The target is subunit 31 of Mediator, the complex that helps regulate transcription by RNA polymerase II, from a fungus of the class Dothideomycetes. The site is a mostly helical surface, rich in tyrosine and phenylalanine, with charged side chains among the rings. The binder is a 64-residue minibinder with four helices.

Target sequence: MADHMQSTNRTTTATPTPPTMGPRDPDFYAGFSRFEIECEFVQALSNPLYIHHLALTKYLDDPAFIAYLAYLEYFRRPEYLKFLLYPAPTLRALELLQQDHFRKDAVNPAVIDALSQQSFEAATAGL

Starting binder sequence: MSAEERMQRRLALALQKPYEGGPSVEQVQRIMSALAQAAKENPEFKKLFPEGLQESLEAIARAQ

The predicted pose of the binder on its target:
Amino acid sequence: MADHMQSTNRTTTATPTPPTMGPRDPDFYAGFSRFEIECEFVQALSNPLYIHHLALTKYLDDPAFIAYLAYLEYFRRPEYLKFLLYPAPTLRALELLQQDHFRKDAVNPAVIDALSQQSFEAATAGL
Amino acid sequence: MSAEERMQRRLALALQKPYEGGPSVEQVQRIMSALAQAAKENPEFKKLFPEGLQESLEAIARAQ
Repeated sequence: MADHMQSTNRTTTATPTPPTMGPRDPDFYAGFSRFEIECEFVQALSNPLYIHHLALTKYLDDPAFIAYLAYLEYFRRPEYLKFLLYPAPTLRALELLQQDHFRKDAVNPAVIDALSQQSFEAATAGL
Repeated sequence: MSAEERMQRRLALALQKPYEGGPSVEQVQRIMSALAQAAKENPEFKKLFPEGLQESLEAIARAQ
């Protein structure tokens, strides 16, 4: 009997809240969907100081974190790109972070300063 | 952005489910938990987060 009856019970409320009393949604984490969290995370990369901090705290040396950055390249697809507030600097930063030498160089303040100047010039040029 | 525009954006984001060959939900949760812990331990790091990410990380930290 058991598991056959409702194996695809996807009547689906994303919050199958028929009785669900809390944030137990499969796609929610602490009240946020995974995509919401990833969108906010990837946008943080548009701030060169945040990249610098990731380098100083050694996140850019963590293989799991590096793989996650590679996965986030899905924001380059038009259907997800439209959710970025600052697509150009965000995707540029994400692209640079795929390069091992950039991740190693990000501890260097001069590299971060150059990235900050490049982002300012890109924003101005977009006039 | 108005409060109405924020709510509409949150609803649109909640509907998106990019399919992956990417990390599992558990792996993403571990990464976000580590960032939440780092932000808790270092307020200067936390200040660099966008407000939306700060809210998410705070909620994650409470859930731990």

Every structure and outcome here comes from computational prediction, and none has been confirmed by experiment. Each step makes one or two changes to the baseline, meaning the best design so far, and is judged against it. Changes are always in the binder.

The first step combines Arg10Phe with Ile60Leu, and the variant is predicted to bind worse. In the baseline, Arg10 in helix 1 lies against target Phe32 and forms a salt bridge with target Glu36, while Ile60 in helix 4 touches target Tyr29. The variant cannot be placed reliably, so its contacts are unknown. Phenylalanine cannot form that salt bridge, which is a plausible cost, though either change could be responsible.

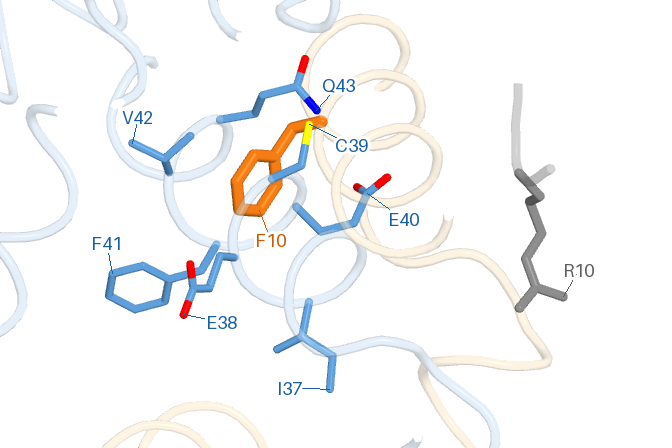
Arg10Phe, overlaid on the baseline pose near target Glu38, Cys39 and Glu40, with the old side chain gray, the new one orange and target residues blue. Throughout, dashed lines are the polar contacts of just the one model drawn; the text counts only contacts that most of the models share.

Lys17Asn with Phe45Gln is also predicted to bind worse. Lys17, in the loop after helix 1, only grazes target Tyr80, whereas Phe45 in helix 3 nestles among target Tyr50, His53 and Leu54. The new pose is uncertain. A polar glutamine would probably cover that patch poorly, but its effect is not separated from the loop change.

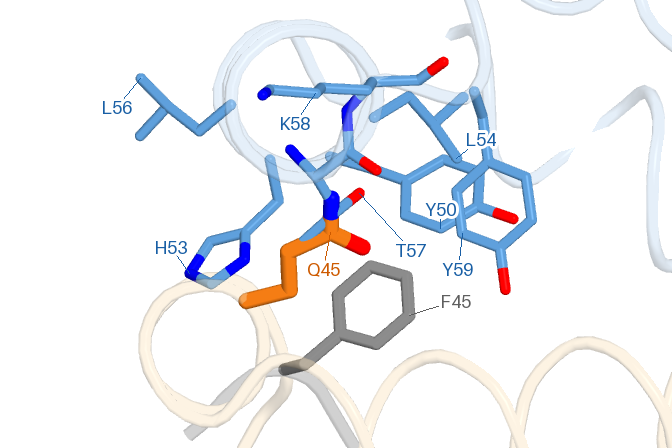
Phe45Gln, overlaid on the baseline pose beside target Tyr50, His53 and Leu54.

With Pro50Asn alone, predicted binding is worse. Pro50 sits in the loop before helix 4 and rests on target Ala44. No dependable structure emerges for the variant, but asparagine may sacrifice both a small nonpolar contact and the stiffness that proline gives a loop.

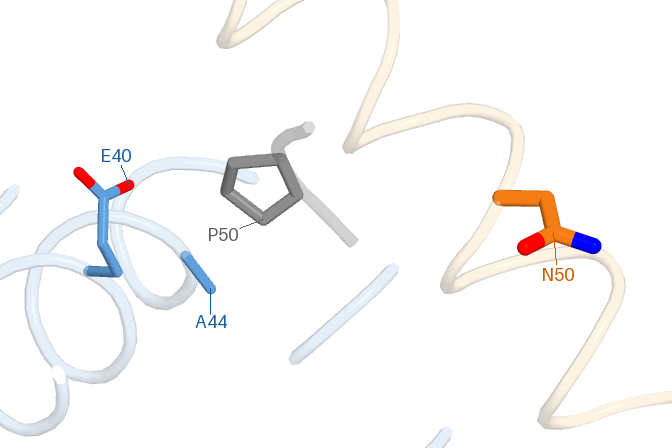
Pro50Asn, overlaid on the baseline pose near target Glu40 and Ala44.

Leu35Ala gives a design predicted to bind worse. Leu35 reaches from helix 2 to target Phe41 and Tyr59. Where the alanine variant sits is unclear, although a methyl group is presumably too short to fill the space beside those rings.

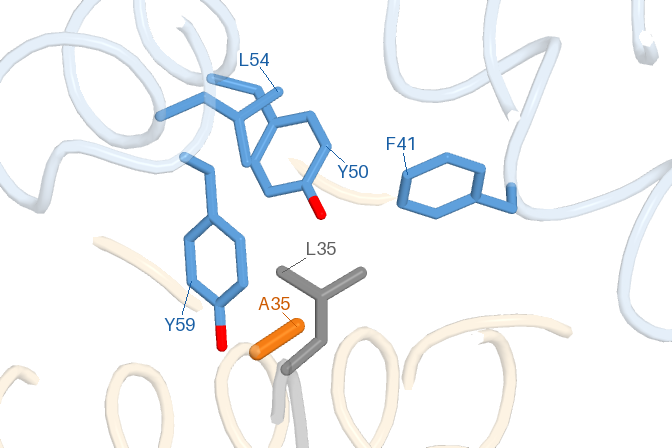
Leu35Ala with target Phe41, Tyr50, Leu54 and Tyr59.

Next comes Pro18Phe, which is predicted to bind worse. Pro18 lies in the loop after helix 1, against target Phe35. Phenylalanine is nonpolar too, so the difficulty may be its bulk or a looser backbone, but the modelled complex is too uncertain to say.

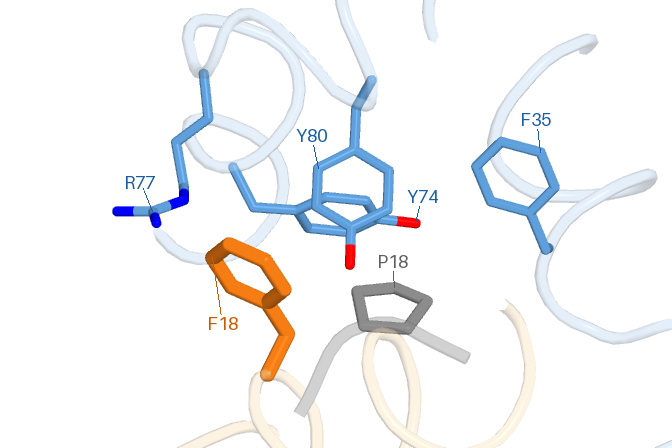
Pro18Phe with target Phe35, Tyr74, Arg77 and Tyr80.

Pairing Leu35Arg with Leu48His makes predicted binding worse. The baseline's Leu35 meets target Phe41 and Tyr59, and its Leu48, in helix 3, meets target Leu49, Tyr50 and His53. The variant has no trustworthy placement. Both changes bring polar groups to largely nonpolar contacts, and the result fits the earlier hint that position 35 needs a sizeable hydrophobic residue.

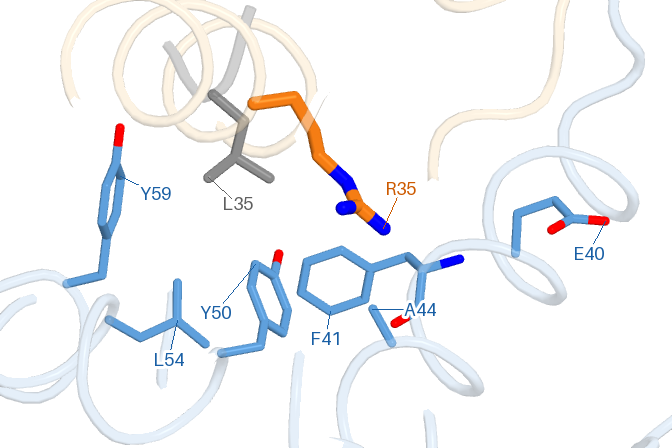
Leu35Arg, overlaid on the baseline pose near target Phe41, Leu54 and Tyr59.

The variant carrying Gln16Ser and Phe45Arg is predicted to bind worse, so the starting design remains the baseline. Gln16, just past helix 1, lies along target Phe35, Tyr80 and Phe83. Serine has less reach, and arginine puts a charge where Phe45 meets target Tyr50, His53 and Leu54. Either could hurt, and the new contacts cannot be read with confidence.

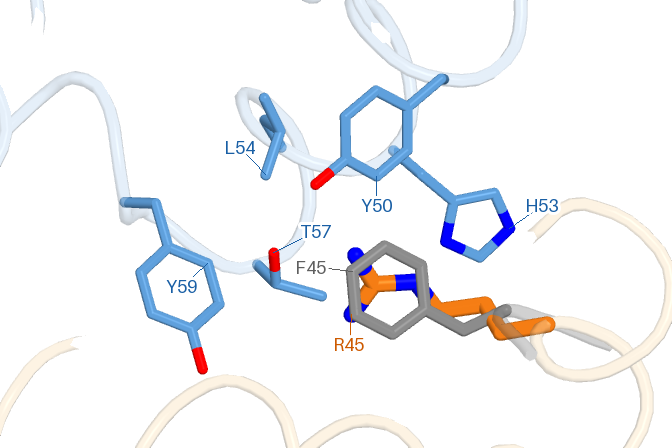
Phe45Arg, overlaid on the baseline pose beside target Tyr50, His53 and Leu54.

Tyr19Pro with Val25Asp is predicted to bind far better and becomes the baseline. Beforehand, loop residue Tyr19 only brushes target Arg77, and Val25 in helix 2 hardly reaches target Arg34. Pro19 now fits among target Tyr71, Tyr74 and Tyr80, with a backbone hydrogen bond to Tyr71. Asp25 forms a salt bridge with target Arg34, touches target Pro23, Phe28 and Tyr29, and makes side-chain and backbone hydrogen bonds with that tyrosine.

Nearby, binder Lys17 gains a backbone hydrogen bond to target Tyr80, and binder Gln29 bonds to the backbone of target Phe28. Proline may shape the loop to the aromatic surface while aspartate supplies a complementary charge, but this step cannot divide the credit.

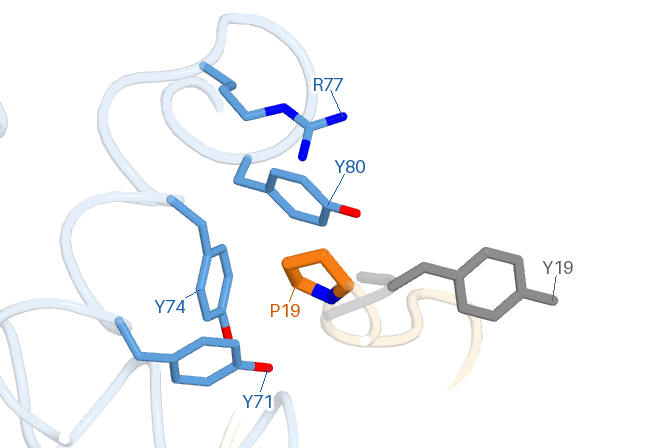
Tyr19Pro with target Tyr71, Tyr74, Arg77 and Tyr80.

Adding Pro23Asp and Met32Phe yields a design predicted to bind far worse. In the binder's loop, Asp23 keeps the backbone hydrogen bond to target Arg34 and the contact with target Tyr71, but loses target Tyr68. In helix 2, Phe32 retains methionine's target partners Ile37, Phe41 and Tyr68 and adds Phe28. Elsewhere, binder Arg9 loses a salt bridge to target Glu40. A charge beside the tyrosines, or a rigid ring replacing a pliable chain, may disturb the wider fit.

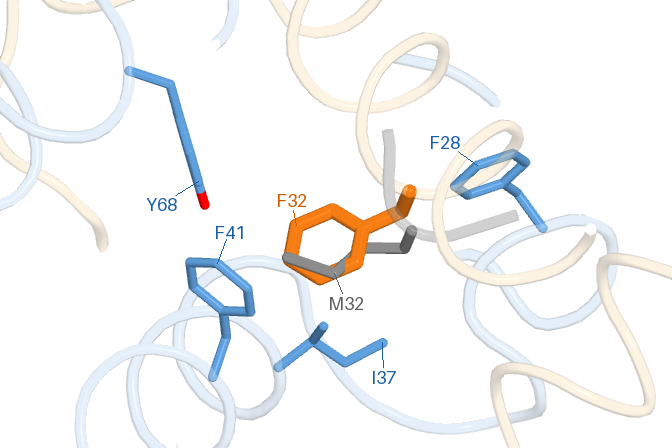
Met32Phe with target Phe28, Ile37, Phe41 and Tyr68.

With Ala38Asp and Leu53Phe, the design is predicted to bind better, and both are carried forward. Ala38 in helix 2 scarcely meets target His53 and Tyr59, whereas Asp38 hydrogen-bonds to the histidine. In helix 4, Phe53 keeps leucine's contacts with target Glu40 and Phe41, adds a backbone hydrogen bond to Glu40, and extends to target Ala44 and Tyr50. The gain could come from the new polar partner, the fuller packing or both.

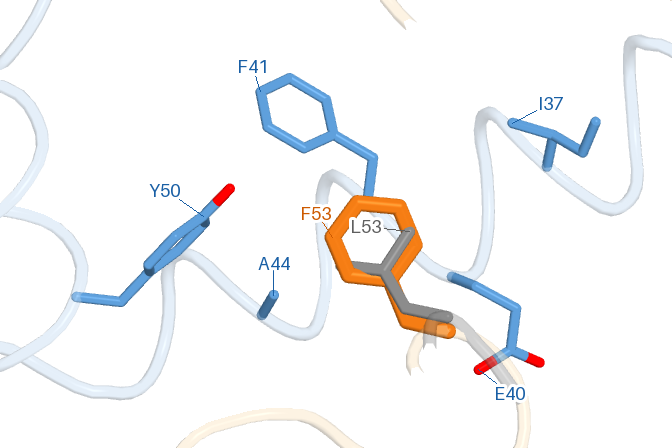
Leu53Phe with target Glu40, Phe41, Ala44 and Tyr50.

Met1Ala together with Asp25Glu is predicted to bind far worse. Shortening the binder's first residue removes its contact with target Leu85. Glu25 still pairs with target Arg34 and hydrogen-bonds to target Tyr29, but loses the backbone bond to that tyrosine and the contact with target Phe28. Binder Gln29 also loses its bond to Phe28. This network may depend on side-chain length as well as charge, though the missing methionine could contribute.

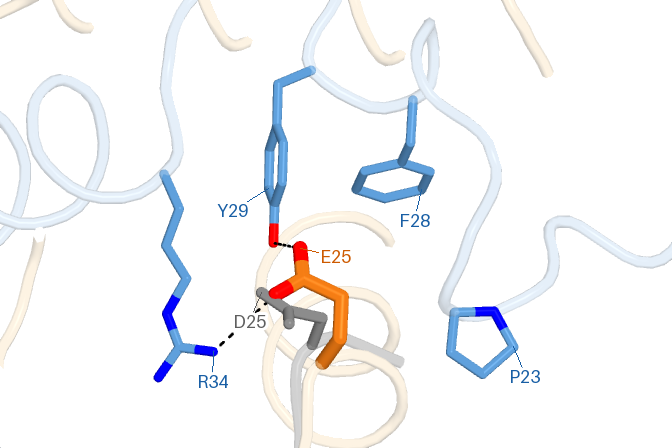
Asp25Glu with target Pro23, Phe28, Tyr29 and Arg34.

For Pro19Tyr with Val28Leu, the prediction is worse binding. Tyr19 keeps proline's contacts and adds target Arg77. In helix 2, Leu28 stays against target Arg34 and Tyr68 but trades target Tyr29 for Phe28 and Glu38. Neighbouring binder Asp25 loses its backbone bond to target Tyr29, so the larger leucine may be displacing that network.

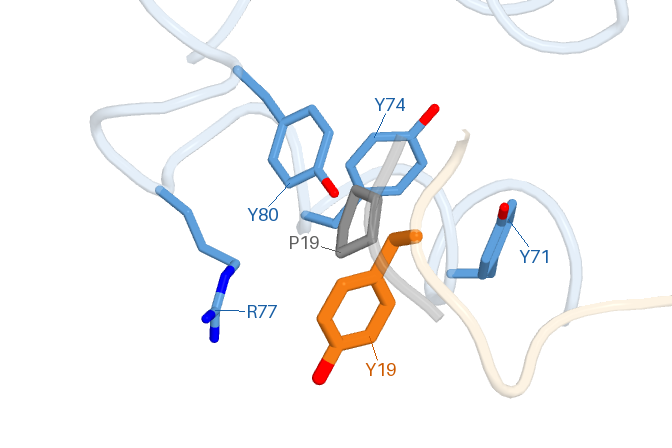
Pro19Tyr with target Tyr71, Tyr74, Arg77 and Tyr80.

On its own, Phe49Leu is predicted to bind better, and it joins the baseline. This residue, in the loop after helix 3, leans on target Tyr50 both before and after, so the contacts do not explain the gain. Perhaps the smaller aliphatic side chain settles against the ring more easily.

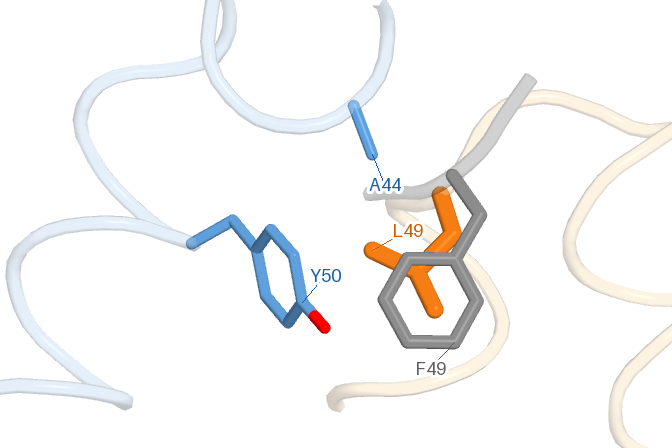
Phe49Leu with target Ala44 and Tyr50.

Gln16Met with Phe53Leu leaves predicted binding about the same, and neither is kept. Met16 lies along target Phe35, Tyr80 and Phe83 just as glutamine does, suggesting that length matters more here than the amide. Leu53 holds on to target Glu40 and Phe41 while giving up Ala44. The two effects may be small, or they may cancel.

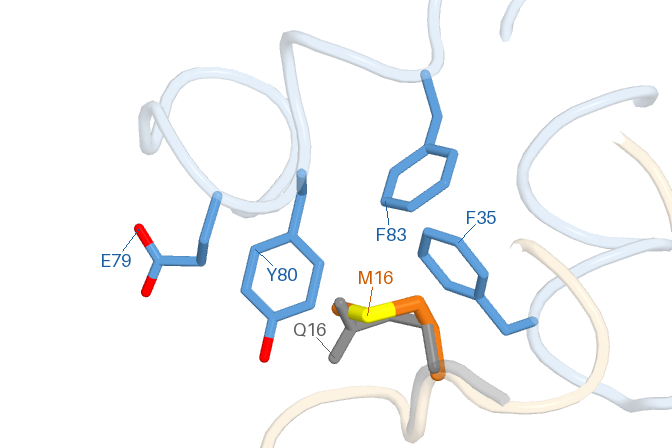
Gln16Met with target Phe35, Glu79, Tyr80 and Phe83.

Combining Gly22Tyr and Leu49Tyr produces a variant predicted to bind far worse. Loop residue Gly22 only skims target Tyr71, and the much larger Tyr22 makes just glancing contact with target Ala67 and Tyr71. Tyr49 still meets target Tyr50. However, binder Pro19 loses both its hydrogen bond and its packing with target Tyr71. Replacing glycine may distort the loop, and restoring a ring at position 49 may undo leucine's advantage.

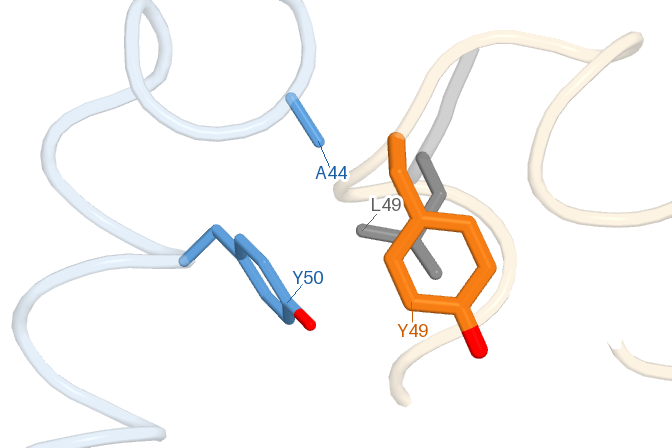
Leu49Tyr with target Ala44 and Tyr50.

Pro19Gln and Phe53His together are predicted to bind about as well as the baseline, which stays in place. Gln19 preserves the backbone bond to target Tyr71 and the contact with Tyr74, and exchanges packing against target Tyr71 and Tyr80 for a hydrogen bond to Arg77. His53 keeps phenylalanine's partners and hydrogen-bonds to target Tyr50. New polar interactions may offset the lost packing.

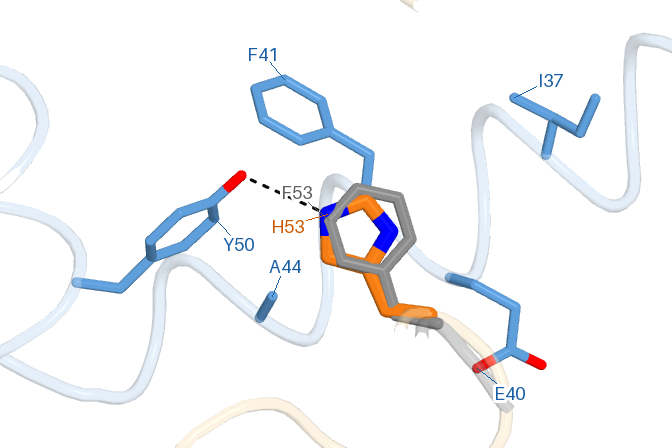
Phe53His with target Glu40, Phe41, Ala44 and Tyr50.

Pro19Tyr returns, now with Gln29Leu, and predicted binding is essentially unchanged, so neither is adopted. Tyr19 retains proline's contacts and hydrogen-bonds to target Arg77. In helix 2, Leu29 gives up glutamine's bond to the backbone of target Phe28 but lies against that residue and target Tyr29. Since tyrosine is tolerated here, Val28Leu looks the likelier cause of the earlier setback with Pro19Tyr.

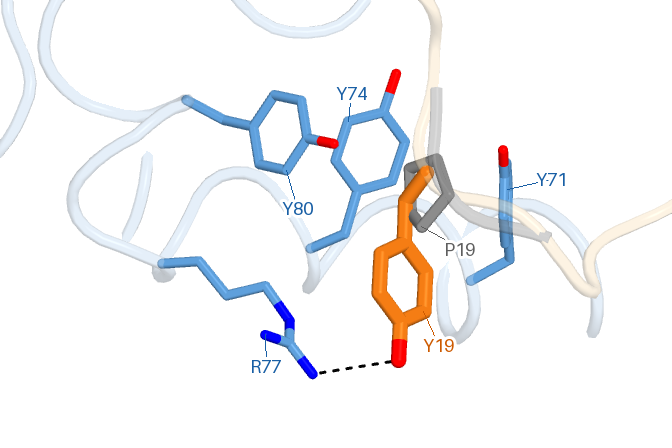
Pro19Tyr beside target Tyr71, Tyr74, Arg77 and Tyr80.

Gly52Arg with Phe53Leu comes out level with the baseline in predicted binding and is not retained. Gly52 in helix 4 hardly touches target Glu40, whereas Arg52 lies against target Phe32 and Glu40 and forms a salt bridge with Glu36. Leu53 again loses target Ala44. Meanwhile, binder Pro18 slips off target Phe35 and Tyr74, and binder Pro19 loses its bond to target Tyr71, which may cancel any benefit from the salt bridge.

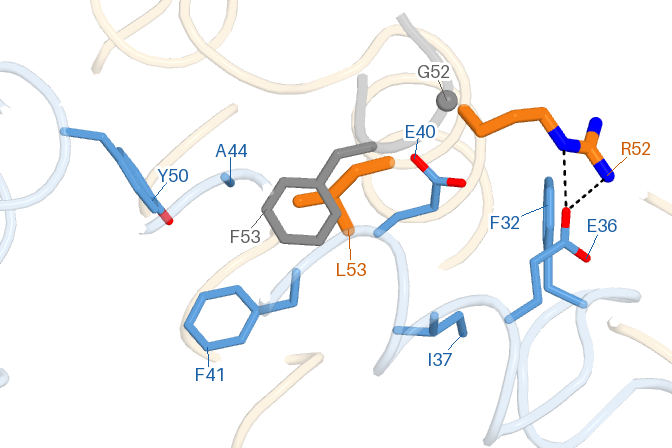
Gly52Arg and Phe53Leu with target Phe32, Glu36, Glu40, Phe41 and Ala44.

The best design overall carries Tyr19Pro, Val25Asp, Ala38Asp, Phe49Leu and Leu53Phe. It is predicted to bind far better than the start, and its interface is modelled with confidence.

Final binder sequence: MSAEERMQRRLALALQKPPEGGPSDEQVQRIMSALAQDAKENPEFKKLLPEGFQESLEAIARAQ

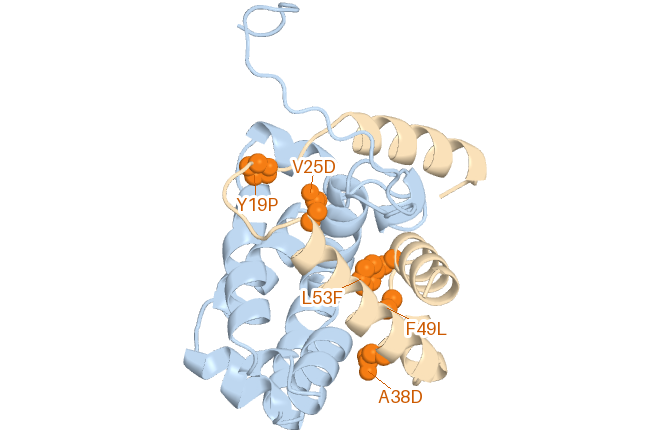
The whole final complex, with the target pale blue, the binder pale orange and side chains that differ from the start as orange spheres.

Against this target, the predictions favor nonpolar coverage of the aromatic surface, supported by a few well-placed polar groups. Binder Leu13, Ile31, Met32, Leu35, Phe45 and Leu48 provide much of that coverage, although only Leu35 among them is tested alone. Single changes also favor proline at binder positions 18 and 50, and leucine over phenylalanine at 49. The favored polar pairings are binder Asp25 with target Arg34 and Tyr29, binder Asp38 with target His53, and binder Arg10 with target Glu36, all inferred from paired changes. Binder positions 19 and 53 appear more permissive: proline, glutamine or tyrosine can serve at the former, and phenylalanine, leucine or histidine at the latter.

The predictions argue against shrinking binder Leu35 and, less directly, against polar replacements at binder positions 23, 35, 45 and 48, extra bulk at 22, 28 and 32, and a longer acid at 25. They favor side chains that fit their own patch while leaving the neighbouring contacts intact.